User: This site on the major tail protein from Clostridiaceae mixes greasy side chains with acidic and basic ones, mostly on β-strands. How does a minibinder cover the nonpolar surface while accommodating the charges?

Target: MAMQVFPTVNVDKLYVAKIQENSKGVESFDTPRYLPGVRSIGLKVSINSEPFYAEGVKWDSDESLESVEAEIDIVDITAEDEAYILGHELAEGGGVIYNENDKAPEVAMLFRAKKSNKKFRYMTLFRGKFVDSDEDYQQKEGKANFQTRKLVGTFAPLKSNGMWKHKKDEEEGATDNWFTSVIIPTKKTTGLSE

Starting binder: SRTVEHEQELNGRPVTITYDLDRQVIIVRQGDVEYVMDKDGRELSARPDTEESRRLLRQMKILAPGYFDILQLLAEQEDEERRRRQ

Co-folded model of the target and the binder:
Amino acid sequence: MAMQVFPTVNVDKLYVAKIQENSKGVESFDTPRYLPGVRSIGLKVSINSEPFYAEGVKWDSDESLESVEAEIDIVDITAEDEAYILGHELAEGGGVIYNENDKAPEVAMLFRAKKSNKKFRYMTLFRGKFVDSDEDYQQKEGKANFQTRKLVGTFAPLKSNGMWKHKKDEEEGATDNWFTSVIIPTKKTTGLSE
Amino acid sequence: SRTVEHEQELNGRPVTITYDLDRQVIIVRQGDVEYVMDKDGRELSARPDTEESRRLLRQMKILAPGYFDILQLLAEQEDEERRRRQ
């Protein structure tokens, strides 16, 4: 695996919320859970490129979003937070149990980052899963001097509506109420002007 | 010029994405192809104008929601850090 350098920004508040799905396939979200110790987020976006043809001759290509990877750096993650985000169990008497059939839950990720004008940009990635990495296991087995952990989440659009990201700046009215619940925004203008 | 540069692989080839904070533009290079666009993905210039370069532009417009918001934040944070050290 080639080492990739993601564009990485400092963030000062990051929350995750598990996704619930009702019997009709409509997605809803648990109350967002604060993850203390997250310092930064890196994003990598991938696209698909599919050629298409007119009259049997290649004319152009069709591009679409393939995946979004988010890398977060966490200092001193607790057993409770680890179990929550990675889908592991807590042991009676302490610690995290790693079962062979554990599955990370789907989560929304919500965060804010400061802009140069001192105001915040608020962002939500709606549906993703985080995974244990080889670095996580090596850190758990290594010396106590390694305190930073990297989690990689793969994000995709919501199944119900295709939304994958919502961004709102403080100048547009965003506040820390962003973190009280995951809100699926309403599209501006639902016209028939096609 | 105050810039932040990020290299990524696209279609198995390296692409360089540069945010120029002074001009508020994004410069994308792959091989001999270069595009300059604003933060909304609007094309400002392109060299050369070929089928390959137009494909790169379409790809960058899809990447914009994932990258440009973050690259702008990164450039602003690096610029603020630089100012505090002066």

Advisor: The starting design uses a helix and a strand. Its I62, L63, Y67, I70 and L73 lie against a surface that includes target P7, V9, V45 and I47. Binder R58 pairs with target D60 and E63, and binder D69 with target R121, K165 and K167. All structures here are computed, and each change in binding reflects a prediction model's assessment of the interface, not a measurement.

User: With that design as the incumbent, what do the binder mutations Q59A and L73G do?

Advisor: The variant is disfavored by the calculation. In the incumbent's helix, Q59 rests on target I47 and E63, while L73 sits among target V9, A113, K115 and R121. The variant has no reliable pose, so its contacts are unknown. Both mutations remove packing surface, and glycine also tends to loosen helices, but their effects cannot be separated.

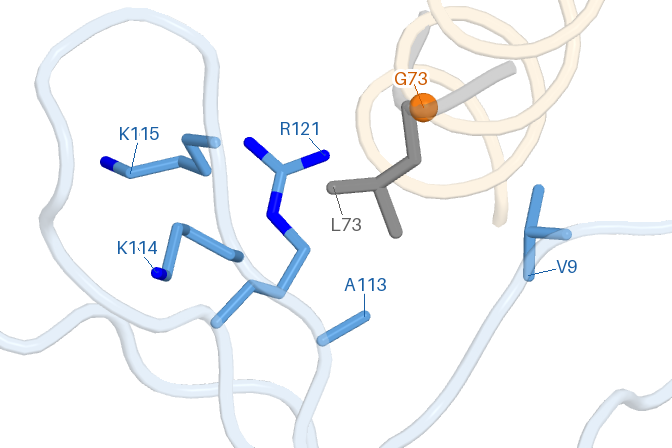
L73G, overlaid on the earlier pose, near target V9, A113, K115 and R121, with the old side chain gray, the new orange and target residues blue. Dashes in these pictures mark polar contacts in a single prediction; a bond that most other predictions lack is treated as absent in the text.

User: What about H6Y with E76T?

Advisor: This pair comes out behind in the prediction. H6, on the binder's strand, touches target P7, and E76, on the helix, hydrogen-bonds to the backbone of target S116. The new placement is uncertain. Tyrosine may be too bulky, or threonine too short to reach that loop.

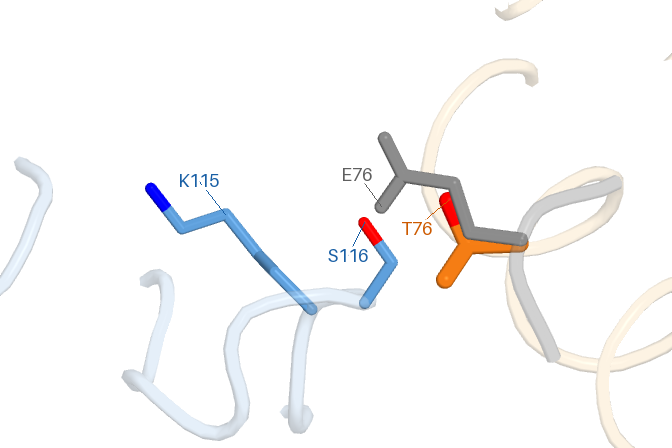
E76T beside target K115 and S116.

User: And P65V alone?

Advisor: It is expected to be a weaker binder. The helix residue P65 only grazes target K165, and the model cannot place the variant with confidence. So marginal a contact does not explain the loss.

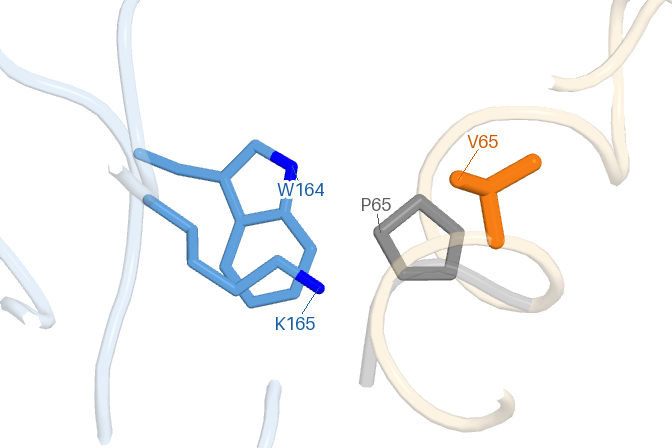
P65V near target W164 and K165.

User: How do H6Q and L10I fare together?

Advisor: The modelled interface deteriorates. Both lie on the binder's strand, H6 against target P7 and L10 against target I47. No dependable pose emerges. Isoleucine keeps leucine's greasiness but branches closer to the backbone, so shape could matter, though glutamine could equally be responsible.

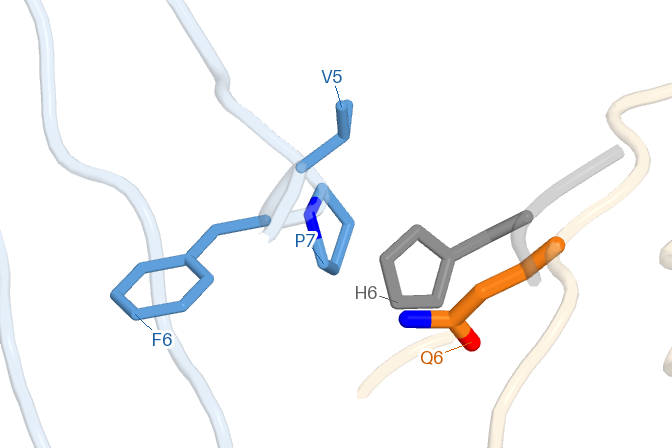
H6Q, superimposed on the earlier pose, by target V5, F6 and P7.

User: Suppose the helix takes L71K and E76Q.

Advisor: The calculation strongly disfavors that variant. L71 normally covers target P7, and E76 bonds to the backbone of target S116. The variant's contacts are unresolved, but lysine brings a charge to a nonpolar contact, a plausible cost. Glutamine's share is unknown.

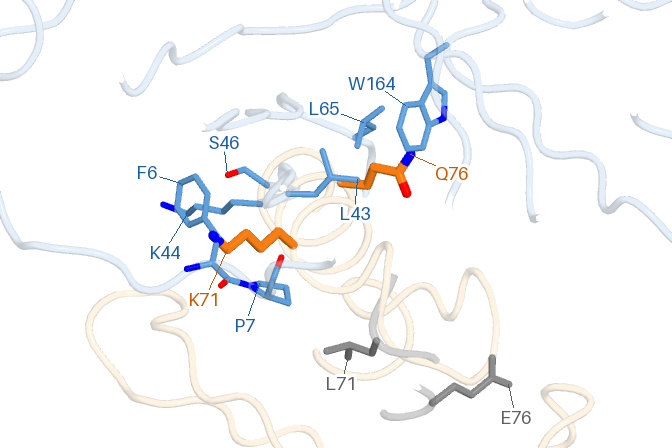
L71K and E76Q, overlaid on the earlier pose, with target residues including P7, L43 and K44.

User: What happens with Q59Y and Y67M?

Advisor: The prediction is about level, so the incumbent stays. Y59 keeps the contact with target I47 but drops E63. M67 holds on to target V45 and trades P7 for L43. The pose shifts, and binder H6 leaves target P7 while binder D69 loses its salt bridge to target R121. The new packing may roughly offset those losses.

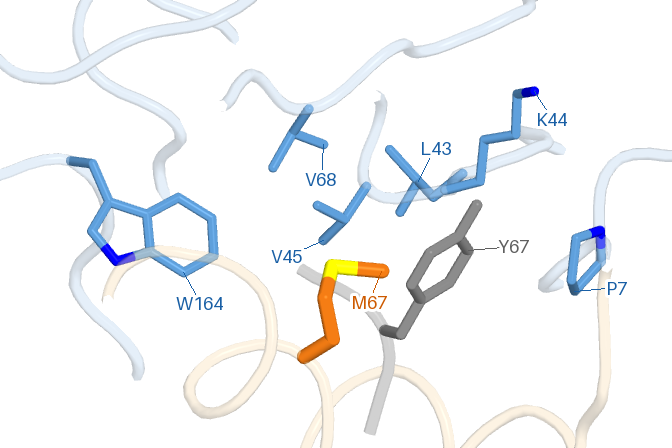
Y67M among target P7, L43, K44 and V45.

User: And L73W with Q77S?

Advisor: Weaker binding is expected. L73 nestles by target V9 and A113, and Q77, a helical turn away, hydrogen-bonds to the backbone of target N10. Without a trustworthy pose, I can only infer that tryptophan crowds the site or that serine falls short of the backbone.

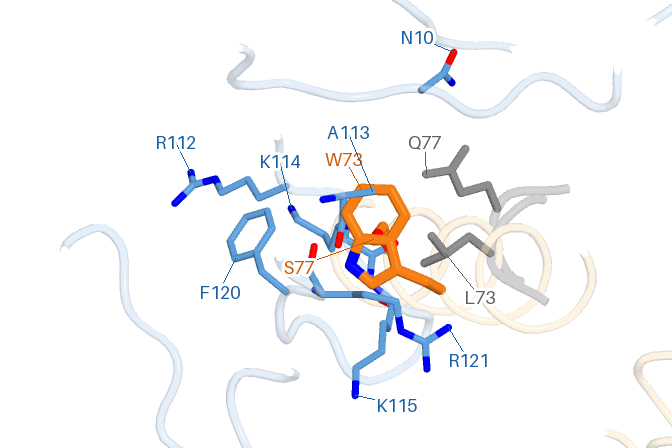
L73W and Q77S, laid over the earlier pose, near target N10, A113, K115 and R121.

User: What does L74V with E76M give?

Advisor: The variant comes out ahead in the prediction and becomes the incumbent. V74 packs against target V9, where leucine touched P7. M76 gives up the hydrogen bond to target S116 but lies against both K115 and S116, and binder Q77 gains a bond to the backbone of target K114. Methionine may suit the hydrocarbon part of that lysine, although neither mutation can claim the gain alone.

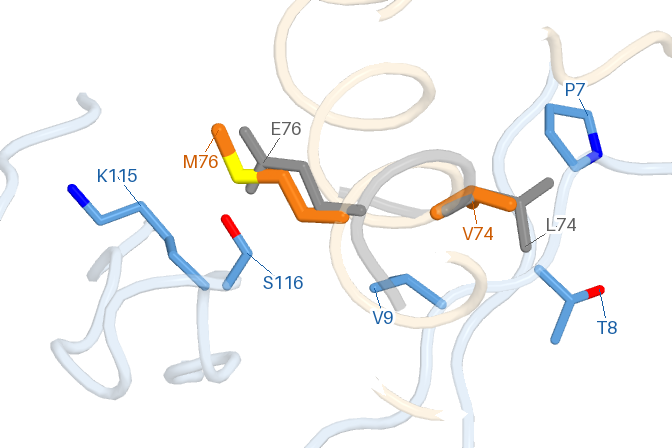
L74V and E76M with target P7, V9, K115 and S116.

User: On that background, how about E9K and Y67H?

Advisor: They are disfavored by the calculation. On the binder's strand, E9 just brushes target Q4, and K9 finds no lasting partner. Y67 spans target P7, K44 and V45 in the incumbent, whereas H67 keeps only V45. Binder V74 picks up target P7, but binder R58 loses its salt bridge to target D60. The smaller, more polar ring probably covers this patch less well.

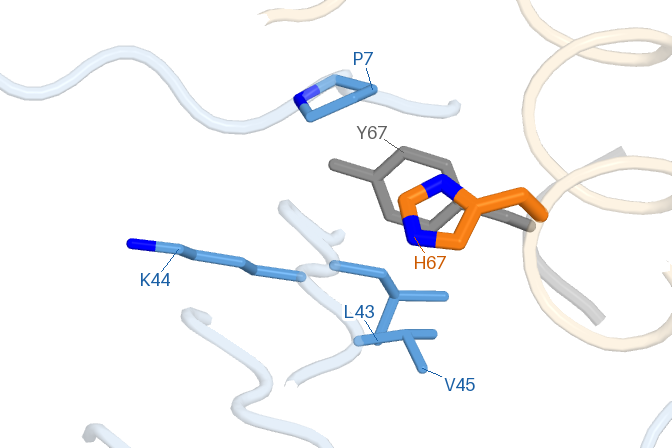
Y67H beside target P7, K44 and V45.

User: What is predicted for L63Y with Q72R?

Advisor: A much weaker binder. In the incumbent's helix, L63 contacts target V45 and I47, and Q72 hydrogen-bonds to target R121. The variant's position is unclear. Tyrosine may overfill the leucine's space, and arginine would face another positive charge.

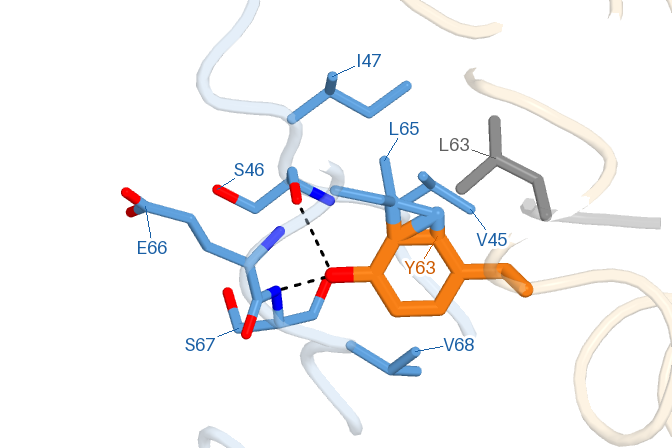
L63Y near target V45, I47 and L65.

User: And L63F with L73N?

Advisor: The modelled interface deteriorates sharply, with no credible pose. The mutations replace the leucine on target V45 and I47 and the one on target V9, A113 and R121. Asparagine is a poor chemical match for nonpolar neighbors. Both aromatic substitutions at binder position 63 accompany large losses, which suggests limited room, but neither appears alone.

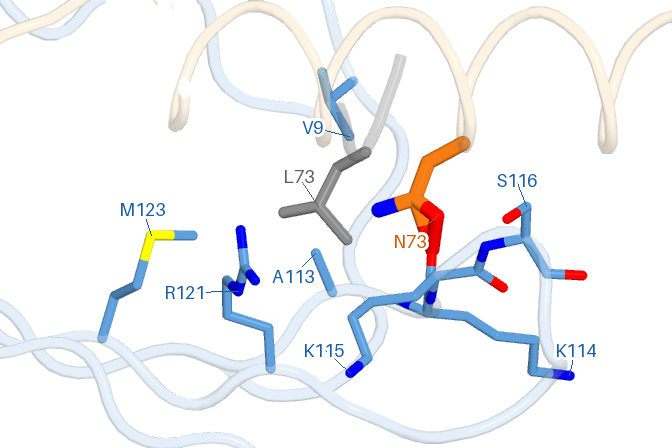
L73N among target V9, A113, R121 and M123.

User: How do E9D and R55L compare with the incumbent?

Advisor: They come out behind in the prediction. D9 settles against target Q4. On the helix, R55 sits at the fringe of target D60 and E63, and L55 only skims S49, S61 and E63. Binder R58 loses its salt bridge to target D60 while gaining a hydrogen bond to S61. Binder Y67 leaves target K44, and binder V74 reaches target P7. Removing a positive charge near the acidic patch may be the cost.

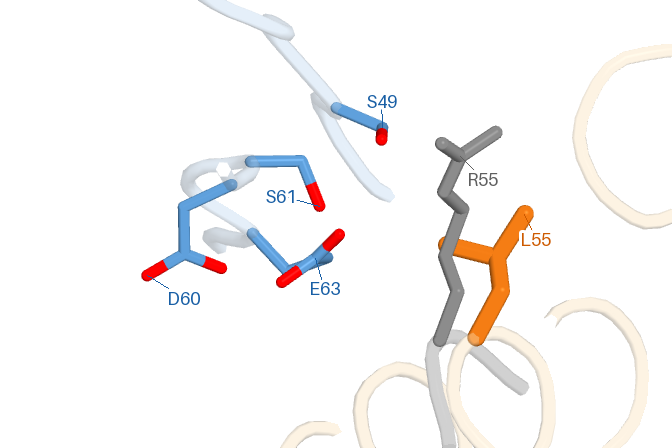
R55L near target S49, D60, S61 and E63.

User: What about I62D with M76E?

Advisor: The calculation disfavors the pair. I62 packs against target I47, E63, S64 and L65, while D62 makes only glancing contact with target E66. E76 recovers its bond to the backbone of target S116 but lacks methionine's contact with K115. Binder R58 loses its salt bridges, and target P7 exchanges binder Y67 for V74. Aspartate seems ill suited to a greasy spot bordered by acids.

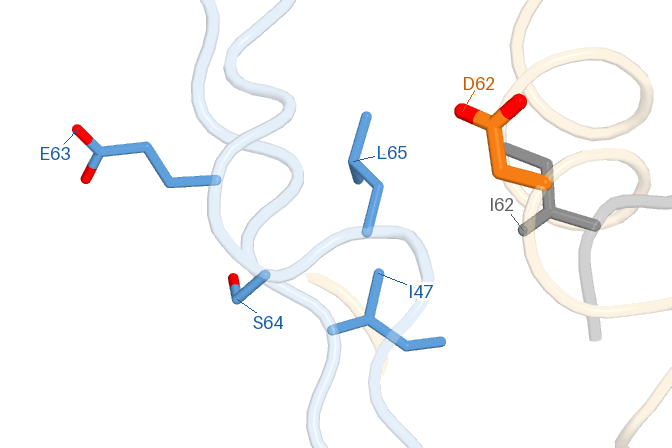
I62D by target I47, E63, S64 and L65.

User: And the neutral I62N by itself?

Advisor: It is expected to be a weaker binder too. N62 hydrogen-bonds to the backbone of target E63 but gives up isoleucine's packing. Binder R58 loses target D60, and binder Y67 moves from target P7 and K44 to L43. Binder Q8 and V74 add some packing, apparently too little. Since a neutral replacement also loses, the position probably needs nonpolar bulk.

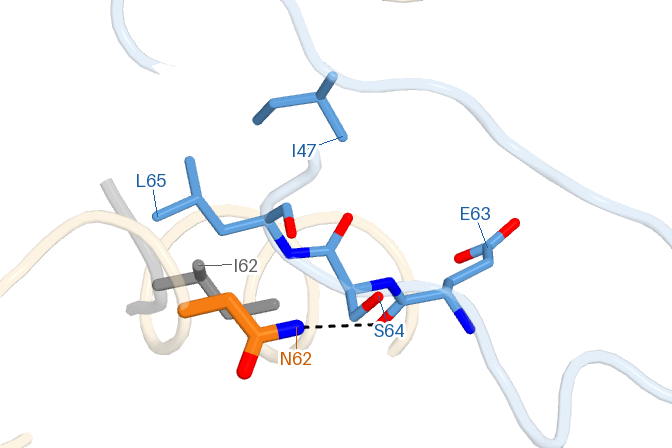
I62N with target I47, E63, S64 and L65.

User: What does L73Y do alone?

Advisor: It falls far behind in the prediction. Leucine fits among target V9, A113 and R121, while the tyrosine variant has no dependable placement. This isolates position 73 as sensitive. Together with the glycine, tryptophan and asparagine variants, it suggests a need for a medium-sized aliphatic side chain.

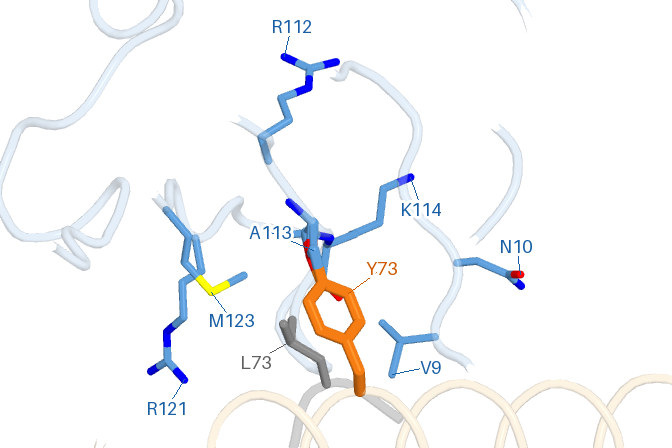
L73Y amid target V9, A113, R121 and M123.

User: And H6A?

Advisor: The modelled interface improves greatly, and this variant is the new incumbent. Alanine still touches target P7, as histidine did, and binder R58 gains a hydrogen bond to the backbone of target S61. Those contacts hardly explain so large a gain. A small side chain may let the strand sit more comfortably, which would fit the losses of the variants carrying tyrosine or glutamine here.

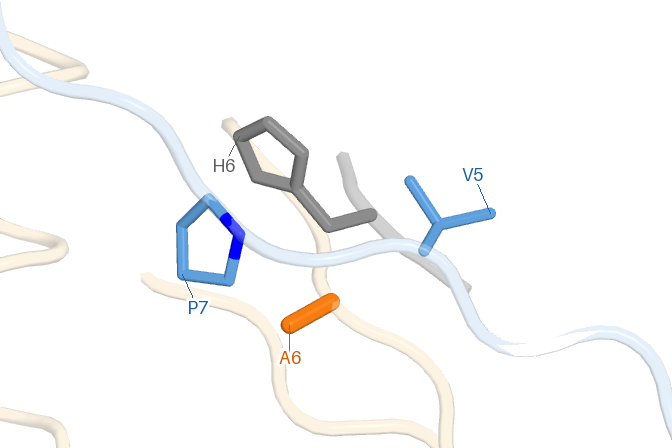
H6A next to target V5 and P7.

User: What comes of D69W with I70Y?

Advisor: The pair is heavily disfavored by the calculation. On the helix, D69 forms salt bridges with target R121, K165 and K167, and I70 rests on target V9 and L43. The variant cannot be placed reliably. Tryptophan removes the charge that complements the basic cluster, and tyrosine may crowd its neighbors; either could be costly.

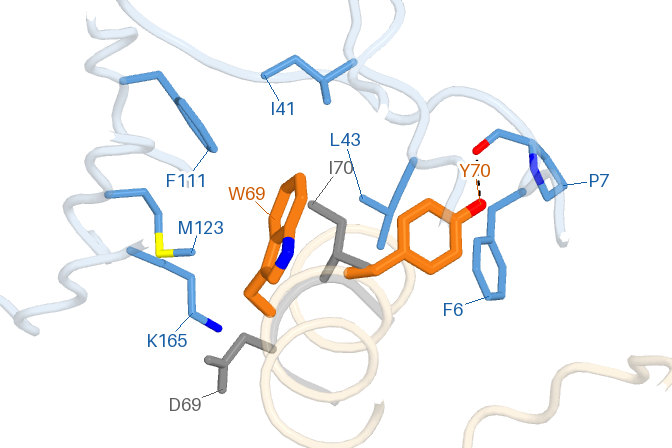
D69W and I70Y with target residues including L43, M123 and K165.

User: How about P65E with V74L?

Advisor: This variant is expected to be a stronger binder and becomes the incumbent. Valine touches target T8 and V9, whereas the restored leucine bridges P7 and V9. E65, like proline, scarcely reaches target K165. Binder Q77 adds packing on target V9, although binder R58 loses its bond to the target S61 backbone, binder Q59 leaves target E63, and binder D69 loses its salt bridge to target R121. Leucine's reach may help, as may glutamate's better helix propensity and its charge near a lysine, but their shares are unknown.

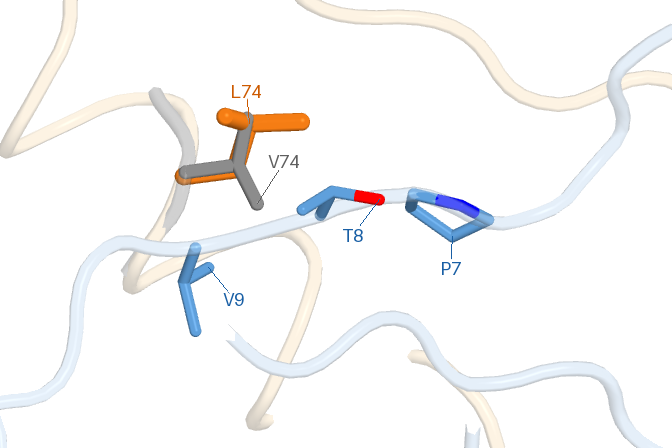
V74L against target P7, T8 and V9.

User: Which design is best overall?

Advisor: That one, which carries H6A, P65E and E76M relative to the start. It comes out far ahead of the starting design in the prediction, with a confidently modelled interface.

Final binder: SRTVEAEQELNGRPVTITYDLDRQVIIVRQGDVEYVMDKDGRELSARPDTEESRRLLRQMKILAEGYFDILQLLAMQEDEERRRRQ

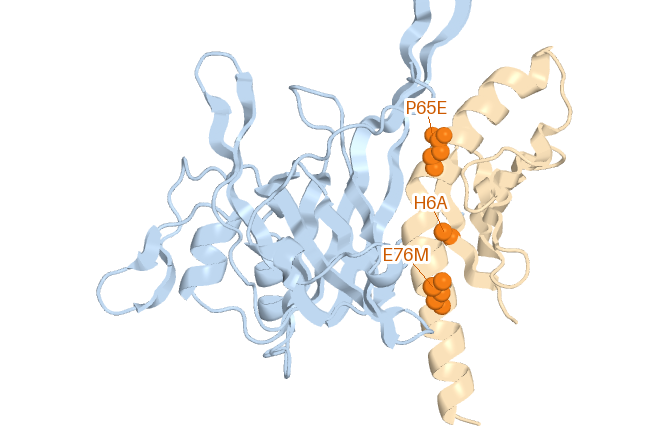
The final complex, with the target pale blue, the binder pale orange and side chains that differ from the start as orange spheres.

User: So what does this target want from a binder?

Advisor: The predictions favor a helix with aliphatic side chains along the nonpolar surface: I62 and L63 by target I47, I70 and L73 by target V9, and L71 and L74 by target P7. Binder Y67 covers target P7, K44 and V45, though methionine is tolerated alongside Q59Y. On the strand, position 6 does best with a small alanine.

Around that core, the favored designs keep R55 and R58 by the target's acidic patch, D69 by its K165 and K167, and Q8 and Q77 bonded to its backbone. M76 and E65 belong to favored pairs, without individual proof.

The clearest things to avoid are a polar residue at binder position 62 and tyrosine at 73. Paired mutations also argue, less directly, against aromatics at 63 and 70, a charge at 71, and removing the acid at 69.